Researcher: How does a binder grip a surface where greasy and aromatic side chains lie among charged ones, burying the first kind without stranding the second? Our target is a cystatin domain-containing protein from a flowering plant (Magnoliopsida), and the binder is a nanobody, numbered sequentially along its chain.

Target sequence: MAFSASFSRSFSLLVIFSFLSLRFSSALRPGGRSAIPNVKSNTEVQDLGKFCVEKYNQVHDSRLVFSEVVQGERQVVSGMKYYLLIEAKDGDVLKKFDAVVVVQAWRHSKQMLSFSPSTD

Starting nanobody: QVKLEESGGGLVQAGRSLRLSCAASEHTLSKYTMGWFRQAPGKERESVAVIFRLDGGTSYADSVKGRFTISRDNAKKTLYLQMNSLKPEDTAVYYCAADTKGNLLFDSWGQGTQVTVSS

Folding the sequences together gives this model.
């Protein structure tokens, strides 16, 4: 009937929109972020995570002990921006932290933008 | 350090393509993270595309994603940047670079090649 036809057309538009939305989302991934494969064995990313913990300790007079980066993403900006999930010990307690760091190779610069307890 | 020399730049109409080449002094480019960078007049140098040594992955600036492709040919000791659907805002000096120390801080740079995209 009219409601059925309207519902059917609405469902078809939702499916087409969802498909287009998924394609656009996939093609327009936020800021070109991509997962870093095999993060735990990537010595360059592990060293970057260690830098973040050391920088946090320096700024906040803290004593976190770096353990490992457990996952991460990277993104080309004006340099390379890294989004890292870092495990570090606070005393005897293993905790997780989210860190964002930008590396500008031509300036020989690493700048930690944020470091905070993870909600994961 | 690795000696790097770019070529393939020039004047090109918008919508057309260019391929940049970066000749290297060493046979095995895959042992280095390498990238293409660019600097437009009055702007800071920026990353365009990077190919990573440890995972073989590639990353692109959003402004070039889907249009540019980084690749390398170890036999020819050459890094490439295929640039399709060029836009006037792609006008810049393009640099090839390598991270020979594995610290994500690129230490070897070419002299650059000019790309000019006209409307």
């Amino acid at each position: 009937m009219a409601f059925s036809a309207s519902f059917s057309r609405s469902f078809s538009l939702l499916v087409i929109f969802s498909f287009l939305s998924l394609r656009f989302s996939s093609a327009l991934r936020p800021g070109g972020r991509s997962a870093i494969p095999n993060v735990k064995s990537n010595t360059e990313v592990q060293d970057l995570g260690k830098f973040c913990v050391e920088k946090y300790n320096q700024v906040h007079d803290s004593r976190l002990v770096f353990s490992e980066v457990v996952q991460g993403e990277r993104q080309v900006v004006s340099g390379m921006k890294y989004y890292l999930l870092i495990e570090a010990k606070d005393g005897d307690v293993l905790k997780k932290f989210d860190a964002v760091v930008v590396v500008q190779a031509w300036r020989h610069s690493k700048q930690m933008l944020s470091f905070s307890p993870s909600t994961d | 350090q690795v000696k790097l020399e770019e070529s393939g730049g020039g004047l090109v109409q918008a919508g057309r393509s260019l391929r940049l080449s970066c000749a290297a002094s060493e046979h095995t480019l895959s042992k280095y993270t390498m990238g293409w960078f660019r600097q437009a007049p009055g702007k800071e140098r920026e990353s365009v595309a990077v190919i990573f040594r440890l995972d073989g992955g590639t990353s692109y600036a959003d402004s070039v994603k889907g249009r540019f492709t980084i690749s390398r040919d170890n036999a020819k000791k050459t890094l490439y940047l295929q640039m399709n659907s060029l836009k006037p805002e792609d006008t810049a000096v393009y640099y090839c670079a390598a991270d020979t120390k594995g610290n994500l801080l690129f230490d070897s740079w070419g002299q650059g090649t000019q790309v000019t995209v006209s409307s």

Modeller: Every structure and outcome here is a computer prediction, not a measurement.

Researcher: In the first round, do Phe52Ala and Asp55Glu, in the binder's CDR2, cost us any binding?

Modeller: Yes, a great deal of predicted binding is lost. Phe52 lay against target Arg74 and Met80, while Asp55 touched target Pro37 and formed a salt bridge with Arg74. The variant has no reliable placement. Alanine removes the ring and glutamate extends the charge, so either could be responsible.

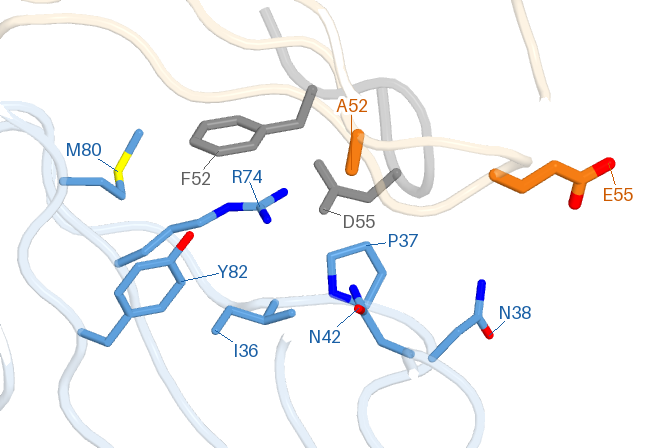
Phe52Ala and Asp55Glu near target Pro37, Arg74 and Met80, with old side chains gray, new ones orange and target residues blue. Here and below, any dashes link polar atoms that lie close in one sampled model; the description keeps to bonds found in a majority of the models.

Researcher: Is binding impaired by Val50Leu with Phe52Val?

Modeller: Yes, severely, in the prediction. Both CDR2 residues rested on target Met80, and now no convincing complex emerges. Hydrophobicity alone seems insufficient here, though the mutations can't be separated.

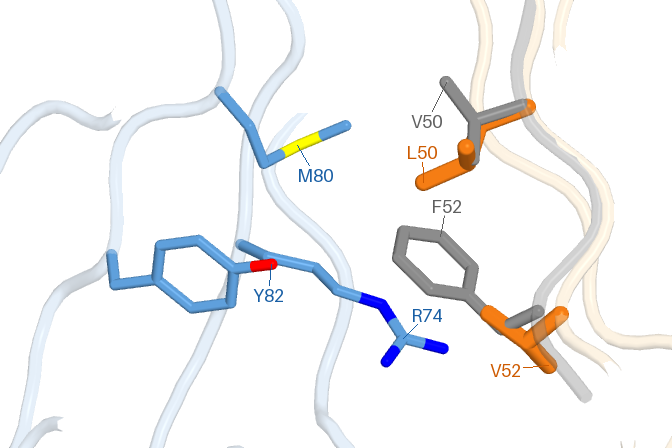
Val50Leu and Phe52Val laid onto the earlier pose, near target Arg74, Met80 and Tyr82.

Researcher: With Asp55Gln and, in CDR3, Phe106Leu, does the binder become less sticky?

Modeller: Yes, it is modelled as less sticky. Neutral Gln55 gives up the salt bridge to target Arg74 and only grazes Pro37, while Leu106 still meets target Ala105. Elsewhere, new hydrogen bonds reach target Thr43 and Arg74, but binder Leu54 and Phe37 lose contacts. The missing charge is a plausible cause, but isn't isolated.

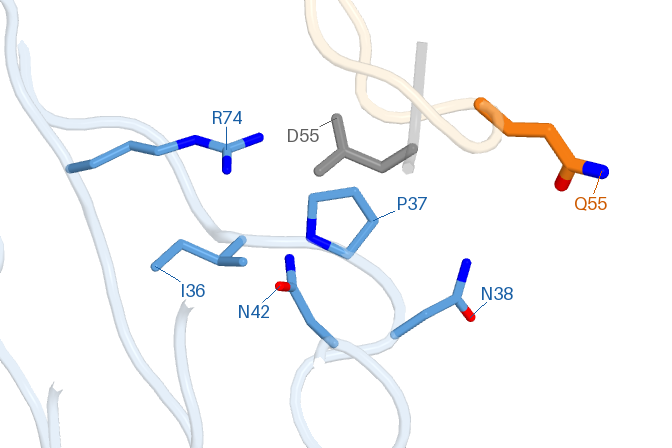
Asp55Gln near target Pro37 and Arg74.

Researcher: Do Asp55Asn and Leu104Phe make the association less stable?

Modeller: Yes, far less stable as computed, with no trustworthy pose. Asparagine removes the charge facing target Arg74, and phenylalanine adds bulk where CDR3's Leu104 nestled against target Glu44 and Tyr82. Either might hurt.

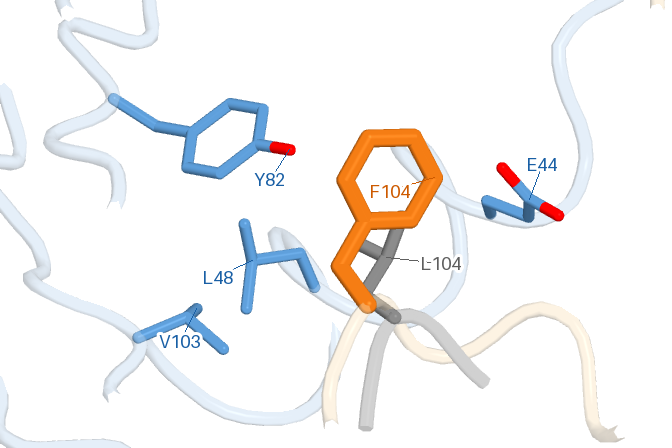
Leu104Phe laid onto the earlier pose, near target Glu44, Leu48, Tyr82 and Val103.

Researcher: Does Gly102Tyr, in CDR3, cost us anything?

Modeller: No, it gains predicted binding and becomes the running best. Glycine and tyrosine both merely brush target Glu44, so contacts don't explain the gain. Perhaps replacing a flexible glycine steadies the loop.

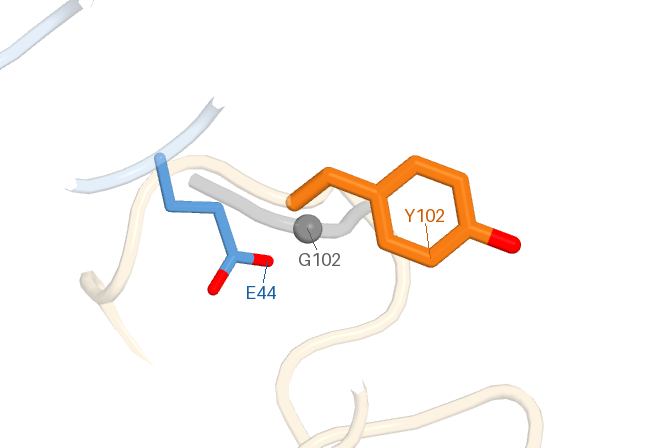
Gly102Tyr beside target Glu44.

Researcher: Is binding impaired by Leu104Met?

Modeller: Yes, predicted binding collapses, leaving no dependable pose. Methionine is similarly greasy, but unbranched and more flexible. I infer that the spot by target Glu44 and Tyr82 favors leucine's particular shape.

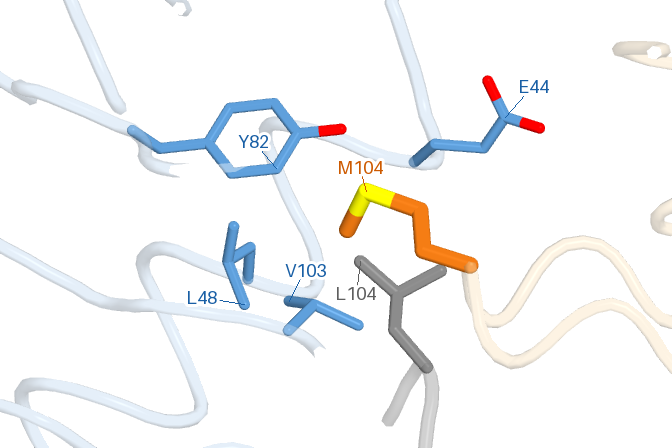
Leu104Met near target Glu44, Leu48, Tyr82 and Val103.

Researcher: Does neighboring Leu105Gln make the binder less sticky?

Modeller: Yes, less sticky in the model. Leu105 leaned on target His108 and Lys110, whose ring and long carbon chain offer nonpolar surface. Glutamine finds no lasting partner, and the binder sits differently.

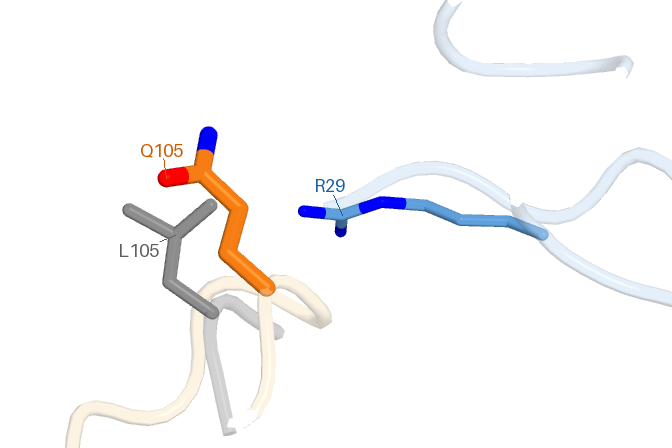
Leu105Gln near target Arg29, with the old binder laid onto the new pose.

Researcher: Does Leu105Glu make the association less stable?

Modeller: Yes, computed stability falls. An acid could in principle pair with target Lys110, but Glu105 holds no steady contact and the pose shifts. Leucine's nonpolar contact seems more useful than a complementary charge.

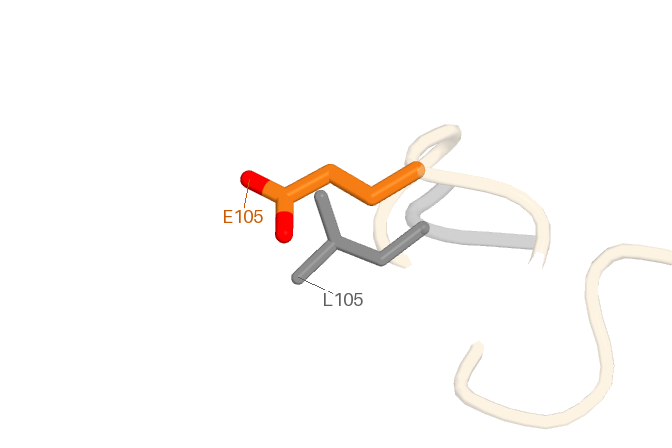
Leu105Glu, with the old binder laid onto the new pose and no target residue close enough to draw.

Researcher: Do Leu104Phe and Leu105Glu together cost us binding?

Modeller: Yes, the predicted loss is large. In an altered pose, Phe104 leaves target Glu44 and Tyr82 for Ala35, Gln71, Gly72 and Glu73, while Glu105 stays unpartnered. The drop exceeds that of Leu105Glu alone, suggesting that phenylalanine adds harm.

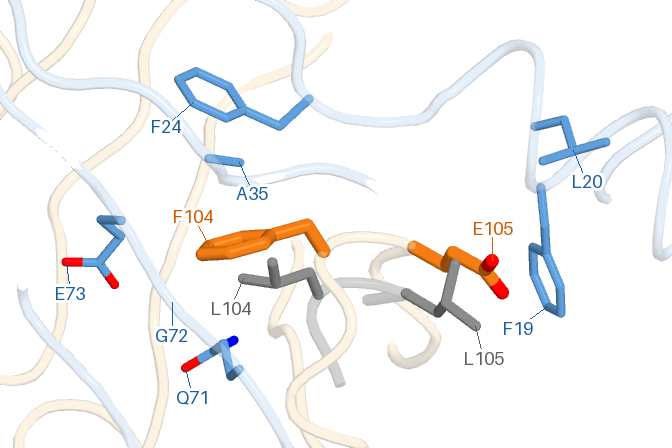
Leu104Phe and Leu105Glu near target Ala35, Gln71, Gly72 and Glu73, with the old binder laid onto the new pose.

Researcher: Is binding impaired by Leu105Asn?

Modeller: Yes, it is expected to weaken. The contacts with target His108 and Lys110 vanish and the binder moves again. Short or long, neutral or acidic, these polar replacements apparently can't do leucine's job.

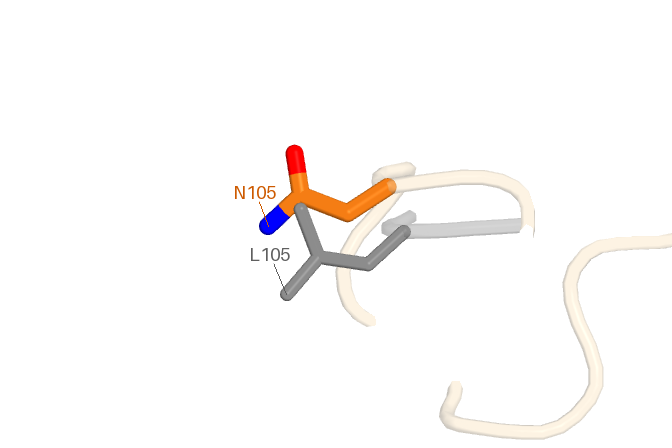
Leu105Asn, with the old binder laid onto the new pose and no target residue within drawing range.

Researcher: With Phe52Gln, does the binder become less sticky?

Modeller: Yes, predicted stickiness drops. Glutamine still reaches target Arg74 but loses Met80. Binder Arg53 gains a hydrogen bond to target Thr43, and Tyr102 settles against target Glu44 as Leu54 leaves it. An aromatic ring suits both arginine and methionine, which probably explains phenylalanine's advantage.

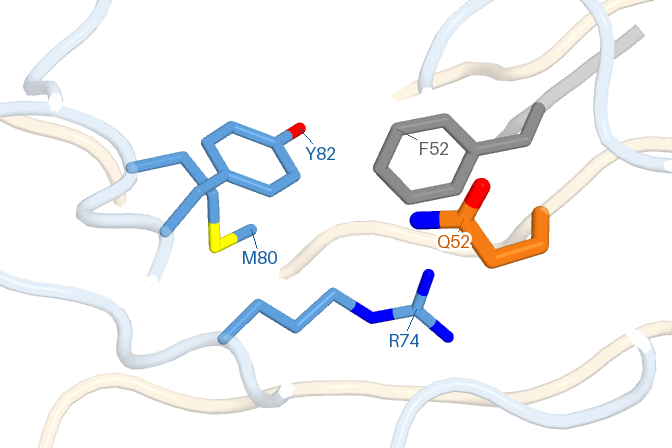
Phe52Gln near target Arg74, Met80 and Tyr82.

Researcher: Do Leu54Lys and Leu104Met make the association less stable?

Modeller: Yes, much less stable by prediction, with no credible placement. CDR2's Leu54 had covered target Asn42 and Glu44. Leu104Met was comparably damaging alone, so we learn only that lysine doesn't rescue it.

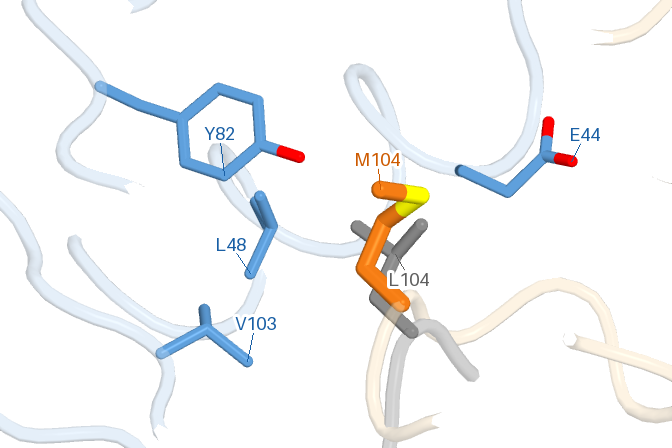
Leu104Met amid target Glu44, Leu48, Tyr82 and Val103.

Researcher: Does Asn103Tyr, in CDR3, cost us anything?

Modeller: Yes, modelled binding falls steeply and the pose becomes uncertain. Asn103 made a backbone hydrogen bond with target Lys110. A bulky ring may crowd that approach or distort the loop carrying Leu104 and Leu105.

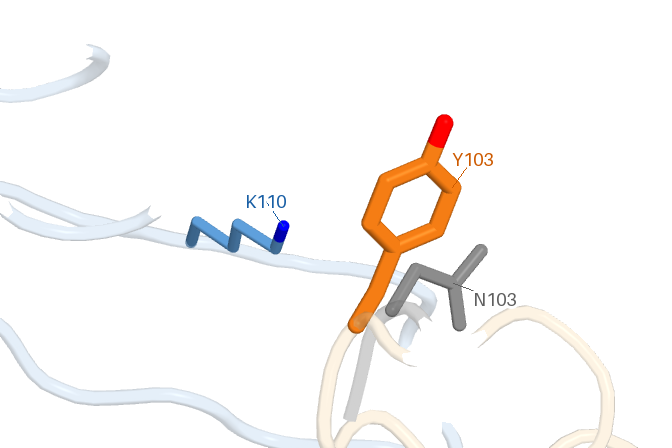
Asn103Tyr laid onto the earlier pose, beside target Lys110.

Researcher: Is binding impaired by Gly57Leu, in CDR2?

Modeller: Not at all; predicted binding is enhanced, and it joins Gly102Tyr in the running best. Glycine only skimmed target Arg74, whereas leucine rests on Pro37's nonpolar ring. That contact seems to outweigh the accompanying loss of Asn103's hydrogen bond to target Lys110.

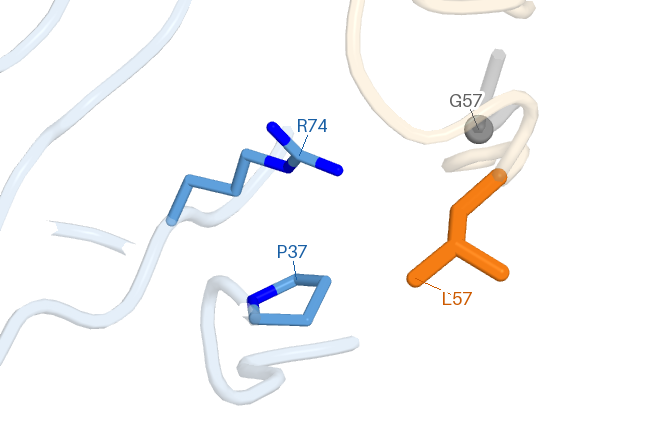
Gly57Leu near target Pro37 and Arg74.

Researcher: With Val50Ile and Leu104Asp, does the binder become less sticky?

Modeller: Yes, far less in the prediction, and no firm pose remains. Val50 touched target Met80, and Leu104 touched target Glu44, Leu48 and Tyr82. Aspartate would put a negative charge beside an acid and greasy neighbors, which looks unfavorable, though isoleucine may contribute.

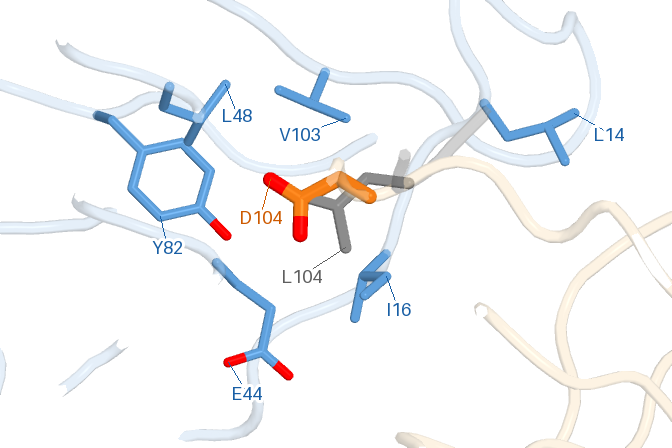
Leu104Asp near target Glu44, Leu48, Tyr82 and Val103.

Researcher: Does Ser59Leu, in CDR2, make the association less stable?

Modeller: No, computed stability is about the same, so serine stays. It lightly touched target Ser34, Arg74, Val76 and Met80, while leucine presses against Arg74 and Met80. Closer contact brings no clear benefit, perhaps because Phe52 already engages both.

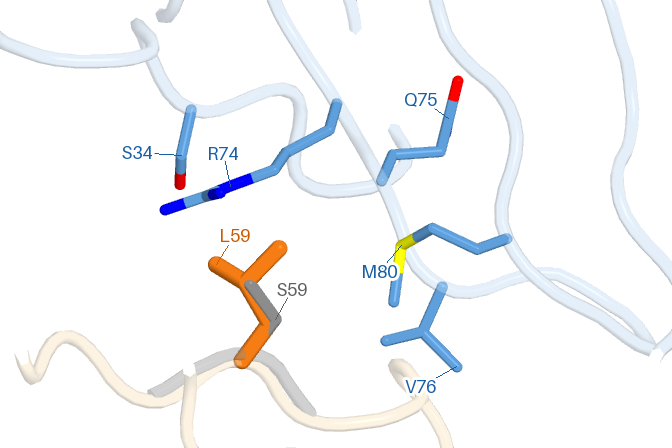
Ser59Leu near target Ser34, Arg74, Val76 and Met80.

Researcher: Does Leu54Tyr cost us binding?

Modeller: Yes, predicted binding is reduced. Tyrosine hydrogen-bonds to the backbone of target Ser41 and Thr43 and lies against Asn42 and Thr43, but gives up leucine's contact with target Glu44. Such bonds must compete with water and may not repay that loss.

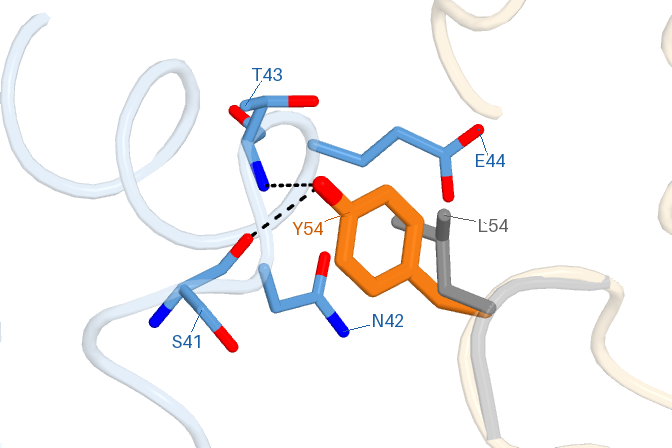
Leu54Tyr near target Ser41, Asn42, Thr43 and Glu44.

Researcher: Is binding impaired by Thr33Ser, in CDR1, with Asn103Asp?

Modeller: No, it improves in the model, and both enter the running best. Serine, like threonine, only grazes target Glu44. Asp103 restores the backbone hydrogen bond to target Lys110, and its charge may suit that lysine, but neither mutation can take sole credit.

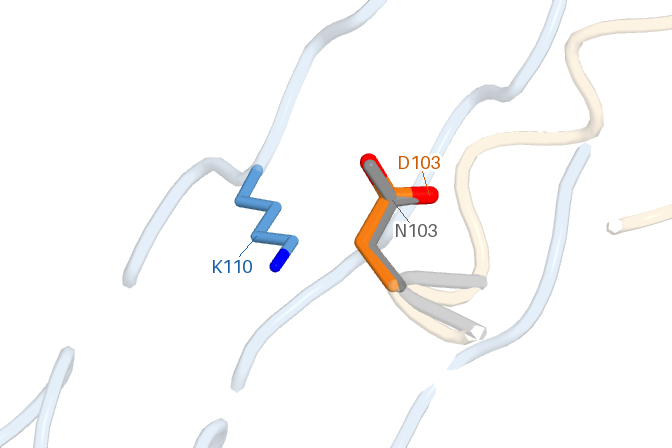
Asn103Asp beside target Lys110.

Researcher: Which design comes out best overall?

Modeller: The one carrying Thr33Ser, Gly57Leu, Gly102Tyr and Asn103Asp. It is predicted to bind far better than the start, with a confidently modelled interface in which Tyr102 now lies against target Glu44.

Final nanobody: QVKLEESGGGLVQAGRSLRLSCAASEHTLSKYSMGWFRQAPGKERESVAVIFRLDGLTSYADSVKGRFTISRDNAKKTLYLQMNSLKPEDTAVYYCAADTKYDLLFDSWGQGTQVTVSS

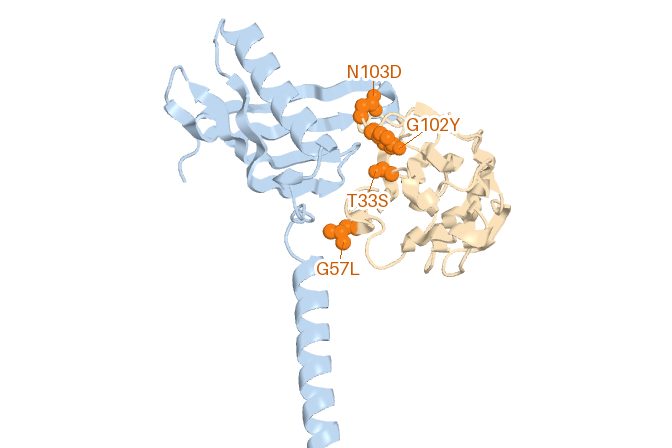
The whole final complex, with the target pale blue, the binder pale orange and side chains that differ from the start as orange spheres.

Researcher: What does this target want from a binder?

Modeller: In CDR3, the predictions favor leucine at 104 against target Glu44 and Tyr82, and at 105 against His108 and Lys110. They also favor tyrosine at 102 and a compact polar residue at 103, near target Lys110.

In CDR2, they favor an aromatic ring at 52 over target Arg74 and Met80, leucine at 54 by Asn42 and Glu44, and leucine at 57 on Pro37. Keeping Val50 and Asp55, with its salt bridge to target Arg74, looks prudent, although neither was changed alone.

The binder's framework supplies contacts these rounds never test directly: Phe37, Arg45 and Trp109 gather around target Trp106, Glu44 pairs with target Arg107, and Ser47 makes a backbone hydrogen bond with target Ser78.

The predictions argue against even a mild swap at 104, polar side chains at 105, losing the ring at 52, and tyrosine at 54 or 103.